The target is a PCI domain-containing protein from a Candidatus Lokiarchaeota archaeon, and the sequence used here may represent only one of its domains.

Target sequence: MDANHFVRDLNDAKKLMRNEKYLDALCILNKLKEADKAGNFDYNLTHKLYQLISNSQSLYNQQRVLSVVKKISHEQRSISFIDLKEMLNKQENVELDEQILRREVEILILRSLLNCKIKGNDLVF

Its binding site is a helical surface with both polar and nonpolar side chains, which a 78-residue minibinder approaches mainly through its third and fourth helices.

Starting binder: MSIAEKVIEVFETGDEEAAEELDEALEEGADYDDESYEKYYDLEYLLQLFLELKDKMNPEQREKMLEVLERYINEFLS

Folding the sequences together gives this model.
Amino acid sequence: MDANHFVRDLNDAKKLMRNEKYLDALCILNKLKEADKAGNFDYNLTHKLYQLISNSQSLYNQQRVLSVVKKISHEQRSISFIDLKEMLNKQENVELDEQILRREVEILILRSLLNCKIKGNDLVF
Amino acid sequence: MSIAEKVIEVFETGDEEAAEELDEALEEGADYDDESYEKYYDLEYLLQLFLELKDKMNPEQREKMLEVLERYINEFLS
Repeated sequence: MDANHFVRDLNDAKKLMRNEKYLDALCILNKLKEADKAGNFDYNLTHKLYQLISNSQSLYNQQRVLSVVKKISHEQRSISFIDLKEMLNKQENVELDEQILRREVEILILRSLLNCKIKGNDLVF
Repeated sequence: MSIAEKVIEVFETGDEEAAEELDEALEEGADYDDESYEKYYDLEYLLQLFLELKDKMNPEQREKMLEVLERYINEFLS
């Protein structure tokens, strides 16, 4: 893959991210990650690639967490992060380290997309 | 100055020169291994997100942002 093709794919991934299609963006970005390992691209391109991967992955996680937490909030007063991790895995096929899951929930609260509080190891509605 | 100290400096000051120094430090750190490399970029992502949100936040929310950054930095360094 030449550098011009790499840049075009990065821009395509950015367009998908702007449309909130993070899983589709990750498909492109993971292919570029393999090309980056096999090639010798400019470091600025590698840097941008990993920035977009981290951003898309976190935003995708937040979408899945938000979907699950909104359902739970109608049924329960609280849930532990351990139980939330299990539900996320079973319902959305997303496996997150408990520390990363807490981070995604904290970001969602800071973004005002979730209206709940973290108390110890529990998310309280 | 460590990457962790630089991240906190960039968050607190918003200084473009500090942000450029952080980018340089991340480039140097990228030579260690794949797991460390990904963790550095996750940290940069979190910092960029919080910088975008910071001006919309009250002091209590900004303190929580700092707590999240410091916790992630602590996990990253261990």

All structures and binding effects described here are predicted by computation, and none has been measured. Each mutant is made from, and compared with, the best design so far, called the parent. Mutations are always in the binder.

The first mutant changes E to P at position 75, in helix 4, where the glutamate hydrogen bonds to the target's Q99. The mutation is predicted to be tolerated. Proline makes no lasting contact, and binder D42 trades its bond to target S54 for a salt bridge with R103. The Q99 bond thus seems dispensable here.

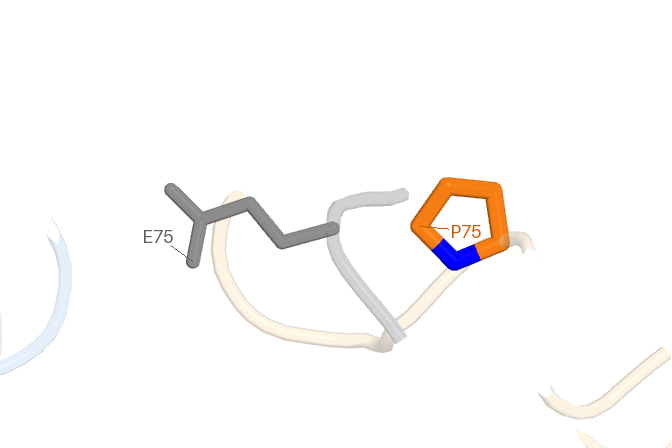
E to P at position 75, with the old binder laid onto the new pose and no target residue near enough to draw; close-ups show old side chains in gray, new ones in orange and target residues in blue. Here and below, any dashes link polar atoms that lie close in one sampled model; the text follows the consensus of the predictions, so the two can differ.

Two helix 4 mutations come next, M to Y at position 65 and R to H at position 71. The methionine rests against target L110, and the arginine forms a salt bridge with target E106. This mutant ranks worse and cannot be placed reliably on the target. A rigid ring may fit poorly at L110, or the shorter, mostly neutral histidine may fail to pair with E106.

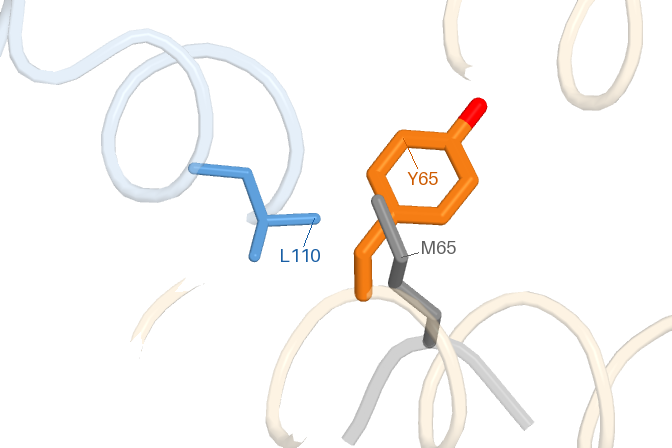
M to Y at position 65, beside target L110.

The methionine touching target L110 is then changed alone, M to E at position 65. The prediction is that this is damaging, and the binding mode becomes uncertain. Glutamate probably suits the leucine's nonpolar surface less well than a flexible, greasy chain.

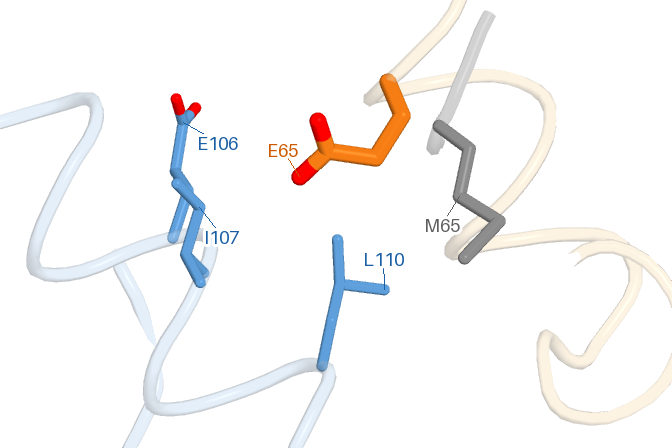
M to E at position 65, laid onto the parent's pose, with target E106, I107 and L110.

In helix 3, Y to H at position 37 replaces a ring lying against target T46 and Y50. The ranking hardly moves. Histidine keeps only the Y50 contact, which suggests that a smaller ring suffices.

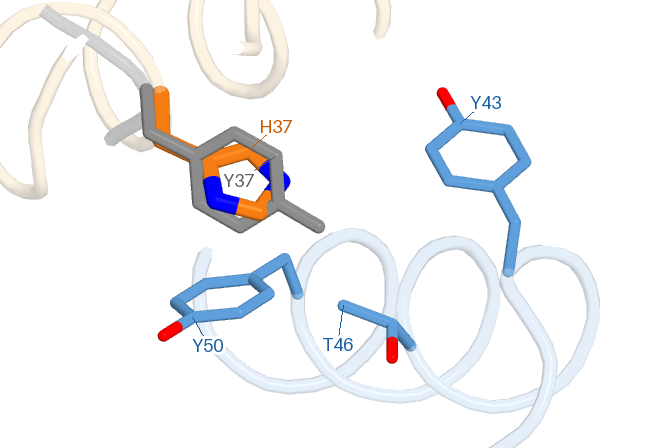
Y to H at position 37, with target Y43, T46 and Y50.

Another mutant combines E to T at position 44, in helix 3, with R to N at position 71. The glutamate only grazes target H47 and Q51, whereas the arginine pairs with target E106. Together they rank worse, leaving no dependable model of the complex. Loss of the positive charge is a plausible cause, although threonine also favors helices less than glutamate does.

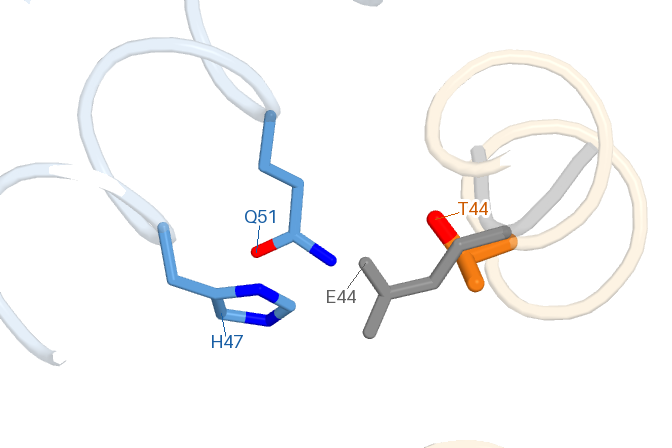
E to T at position 44, near target H47 and Q51.

L to G at position 46 is paired with V to A at position 68. The leucine, in helix 3, lies against target R103 and I107, and the valine, in helix 4, against E106. The pair is predicted to be damaging, and no clear pose emerges. Both mutations remove nonpolar bulk, and glycine may also loosen its helix.

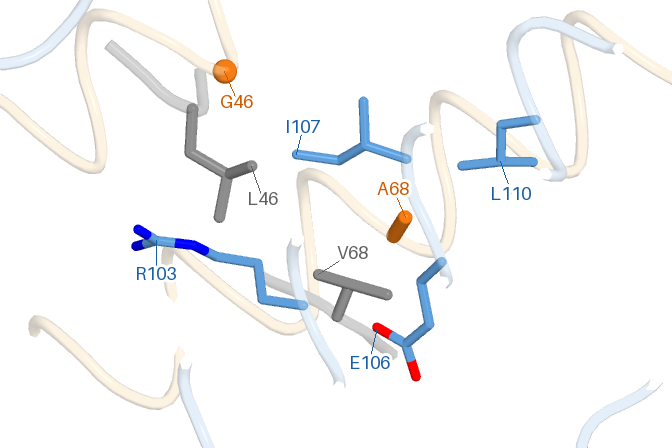
L to G at position 46 and V to A at position 68, with target R103, E106, I107 and L110.

F to L at position 50 alters a helix 3 residue in contact with target L110. The mutant ranks worse, and its placement is doubtful. Leucine is also hydrophobic, so the ring's size or flat shape probably matters.

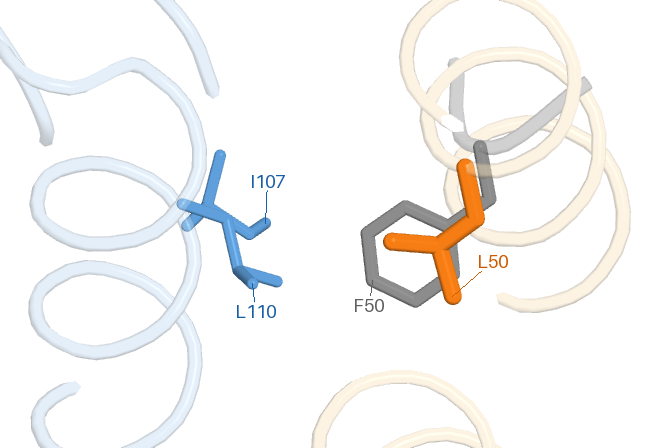
F to L at position 50, with target I107 and L110.

Y to F at positions 41 and 45 removes hydroxyls from helix 3. Binder Y41 hydrogen bonds to target Y43 and H47 and lies against H47, Y50 and Q51; binder Y45 covers target N55 and S58 and bonds to S58 and Q62. The double mutation is predicted to be tolerated. Both rings keep their packing, F45 also reaches target L59, and binder D42 and Y72 engage target R103. Either the rings matter more than the hydroxyls, or the new contacts compensate.

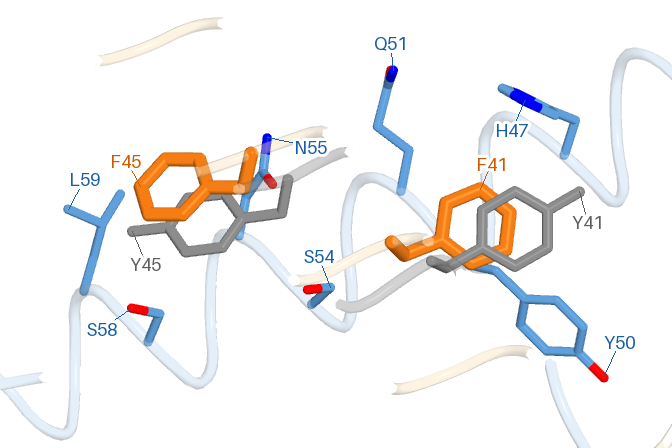
Y to F at positions 41 and 45, with target H47, Y50, Q51, S54, N55, S58 and L59.

R to K at position 71 and E to S at position 75 change the partners of target E106 and Q99, respectively. This combination ranks worse, with no trustworthy pose. Since proline is tolerated at 75, suspicion falls on lysine, which keeps the charge but lacks arginine's reach and forked tip. Neither mutation is tested alone, however.

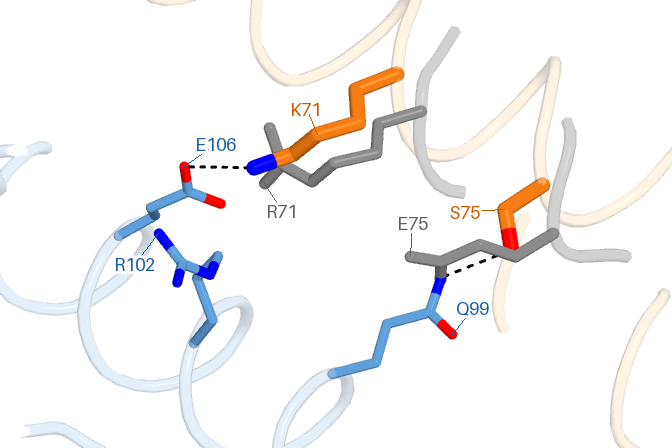
R to K at position 71 and E to S at position 75, with target Q99, R102 and E106.

D to Q at position 42 lengthens and neutralizes a helix 3 side chain that hydrogen bonds to target S54. The mutant ranks level with the parent. Glutamine bonds to target R103 and keeps a backbone-mediated bond with S54, while binder Y45 loses its bonds to target S58 and Q62. Gains and losses appear to cancel in this parent.

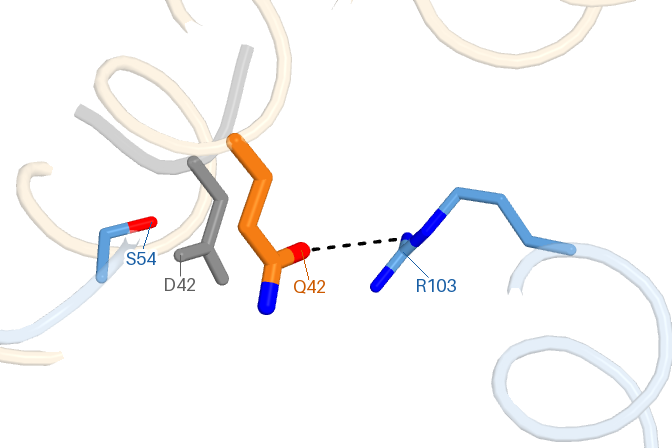
D to Q at position 42, with target S54 and R103.

The same partners of target S54 and L110 are changed together by D to E at position 42 and M to R at position 65. The result ranks worse and has no well-defined binding mode. Arginine would again put a charge against the target's leucine, but the longer acid at 42 may share the blame.

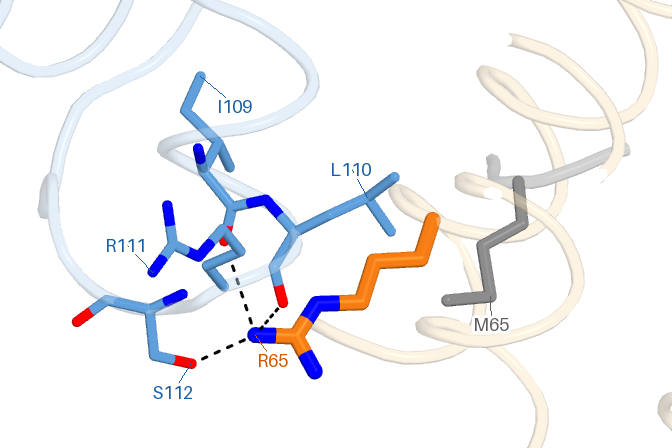
M to R at position 65, with target I109, L110, R111 and S112.

E to Y at position 38 comes with V to I at position 68. The glutamate, in helix 3, forms a salt bridge with target K33 and touches Y50, while the valine contacts target E106. The pair is predicted to be advantageous, and this mutant becomes the parent. The new tyrosine lies against K33 and Y50 and hydrogen bonds to the lysine, and isoleucine stays on E106. Fuller packing at either position could explain the gain.

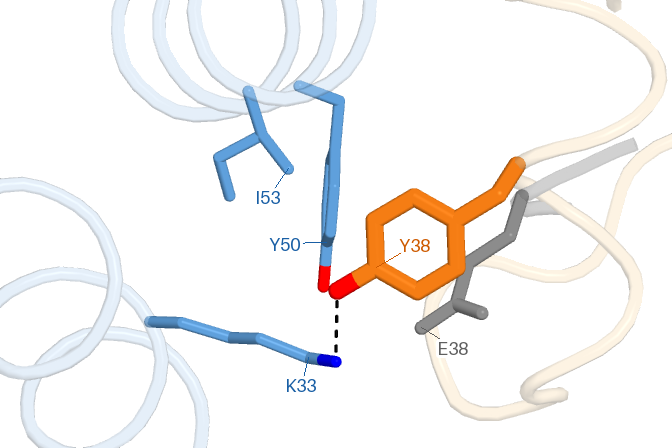
E to Y at position 38, with target K33, Y50 and I53.

I to N at position 68 and E to L at position 75 replace residues resting on target E106 and Q99, respectively. The mutant ranks far worse and cannot be positioned with confidence. As with the earlier alanine, lost nonpolar bulk at 68 is a likely contributor, though both cases involve a second mutation.

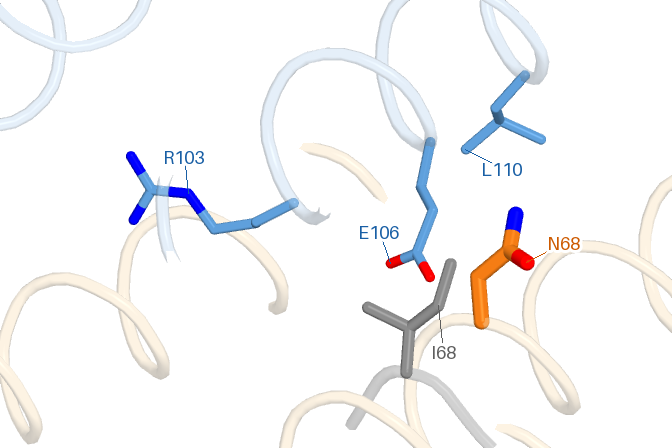
I to N at position 68, with target R103, E106 and L110.

D to K at position 42 is combined with Y to W at position 72, in helix 4. The aspartate bonds to target S54, and the tyrosine merely brushes target I100 and R103. These mutations are predicted to be severely damaging, and the pose is unresolved. Lysine may repel R103, and tryptophan may crowd it.

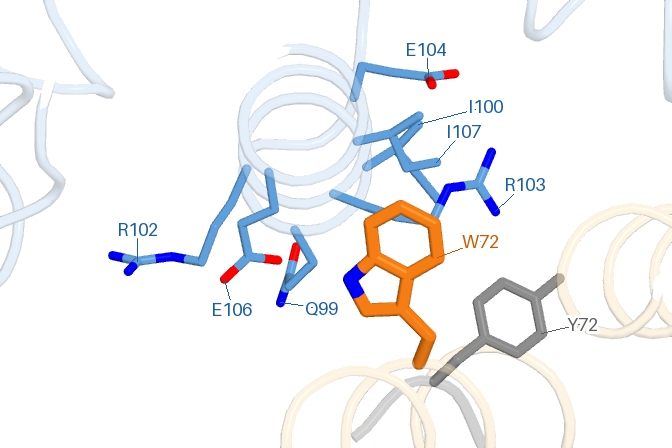
Y to W at position 72, laid onto the parent's pose, with target Q99, I100, R102, R103, E104, E106 and I107.

D to E at position 34 extends a loop residue that has no persistent contact with the target. Its predicted effect is neutral, so the parent is retained. Glutamate forms salt bridges with target K33 and K37, but such exposed pairs may add little when water competes for both partners.

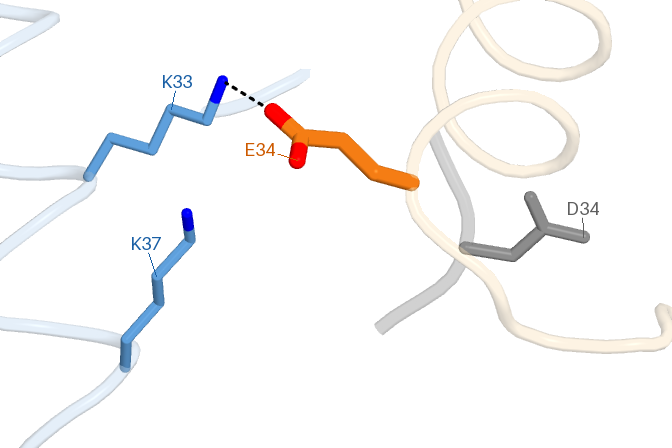
D to E at position 34, with target K33 and K37.

E to Q at position 44 accompanies F to Y at position 76, in helix 4. The glutamate now hydrogen bonds to target Q51, and the phenylalanine sits on target I100. This mutant ranks far better, and both mutations pass into the new parent. Glutamine keeps the Q51 bond, while tyrosine keeps I100 and adds a bond to target D97. Binder D23, in helix 2, also gains bonds to target H47 and Q51. Removing a nearby negative charge may let D23 approach, but the two mutations' contributions cannot be separated.

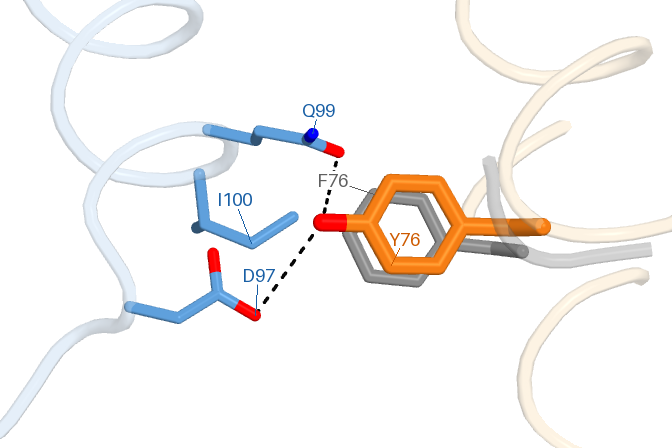
F to Y at position 76, with target D97, Q99 and I100.

Y to I at position 76 replaces the ring that meets target D97 and I100. A large drop in rank follows. Isoleucine only skims target R103, the binder shifts, and its D23 loses target H47 and Q51. An aromatic residue here seems to steady the pose, with effects across the interface.

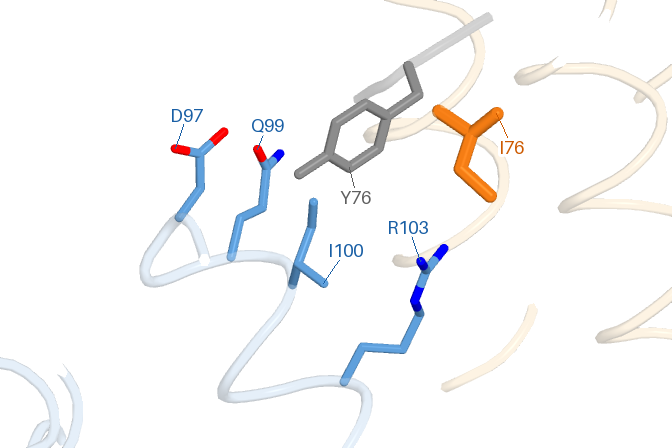
Y to I at position 76, with target D97, Q99, I100 and R103.

D to Q at position 42 is repeated in the current parent, where the aspartate has both side-chain and backbone-mediated bonds with target S54. Here it ranks far worse. Glutamine scarcely reaches S54, and binder D23 and E27 lose their bonds to target Q51 and the N44 backbone, respectively. The refined interface may have less room for a side chain that the starting design could accommodate.

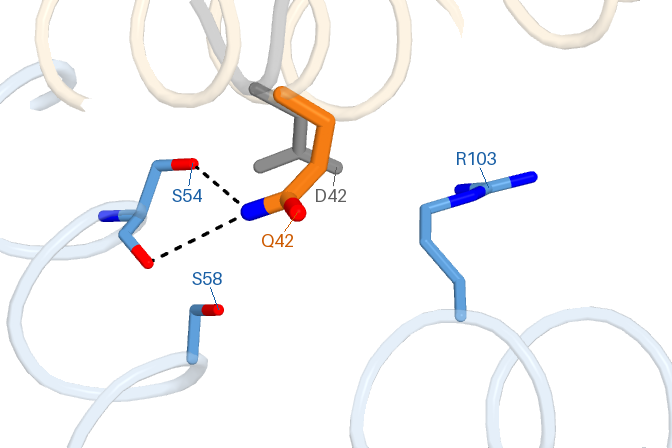
D to Q at position 42, with target S54, S58 and R103.

Y to Q at position 72 replaces the ring in marginal contact with target I100 and R103. The mutation is predicted to be advantageous and is kept. Glutamine hydrogen bonds to target Q99 and R103 and lies along the arginine; binder Y45 gains target E104, although binder Y76 leaves target I100. A slender polar chain apparently fits this polar spot better than a bulky ring.

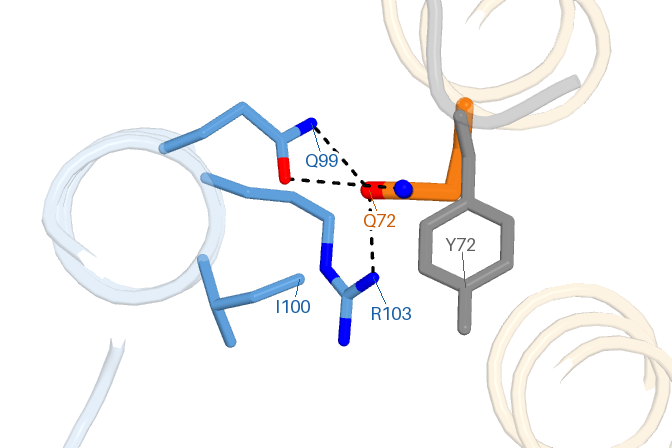
Y to Q at position 72, with target Q99, I100 and R103.

This mutant is the best design overall, ranking far better than the start with a confidently predicted interface. It carries Y38, Q44, I68, Q72 and Y76.

Final binder: MSIAEKVIEVFETGDEEAAEELDEALEEGADYDDESYYKYYDLQYLLQLFLELKDKMNPEQREKMLEILERQINEYLS

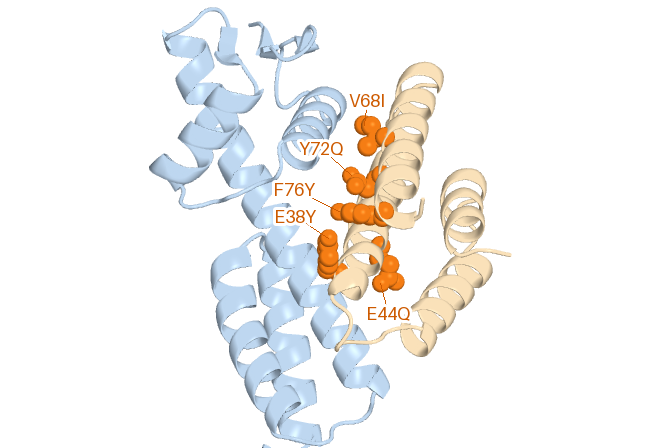
The final complex, with the target in pale blue, the binder in pale orange and the side chains that differ from the start as orange spheres.

For this target, the predictions favor aromatic rings at binder positions 41 and 45, covering the surface from target H47 to L59, with their hydroxyls optional in the starting design. They favor nonpolar bulk at binder 46, 50 and 68, against target R103, E106 and I107, although only position 50 is tested alone. The polar contacts are best served by aspartate at binder 42 near target S54 and R103, glutamine at 72 for target Q99 and R103, and probably arginine at 71 for target E106. Binder D23 and Q44 supply bonds around target H47 and Q51. Methionine at 65 and tyrosine at 76 are worth retaining, as is the tyrosine at 38 that arrives with I68, though none of them makes a steady contact in the final model.

The predictions argue against a charge at 65, shrinking the hydrophobic residues, losing the ring at 76 and lengthening 42 in the refined interface. Extra salt bridges from the loop bring no evident benefit, and a mutation tolerated in one parent needs testing again in the next.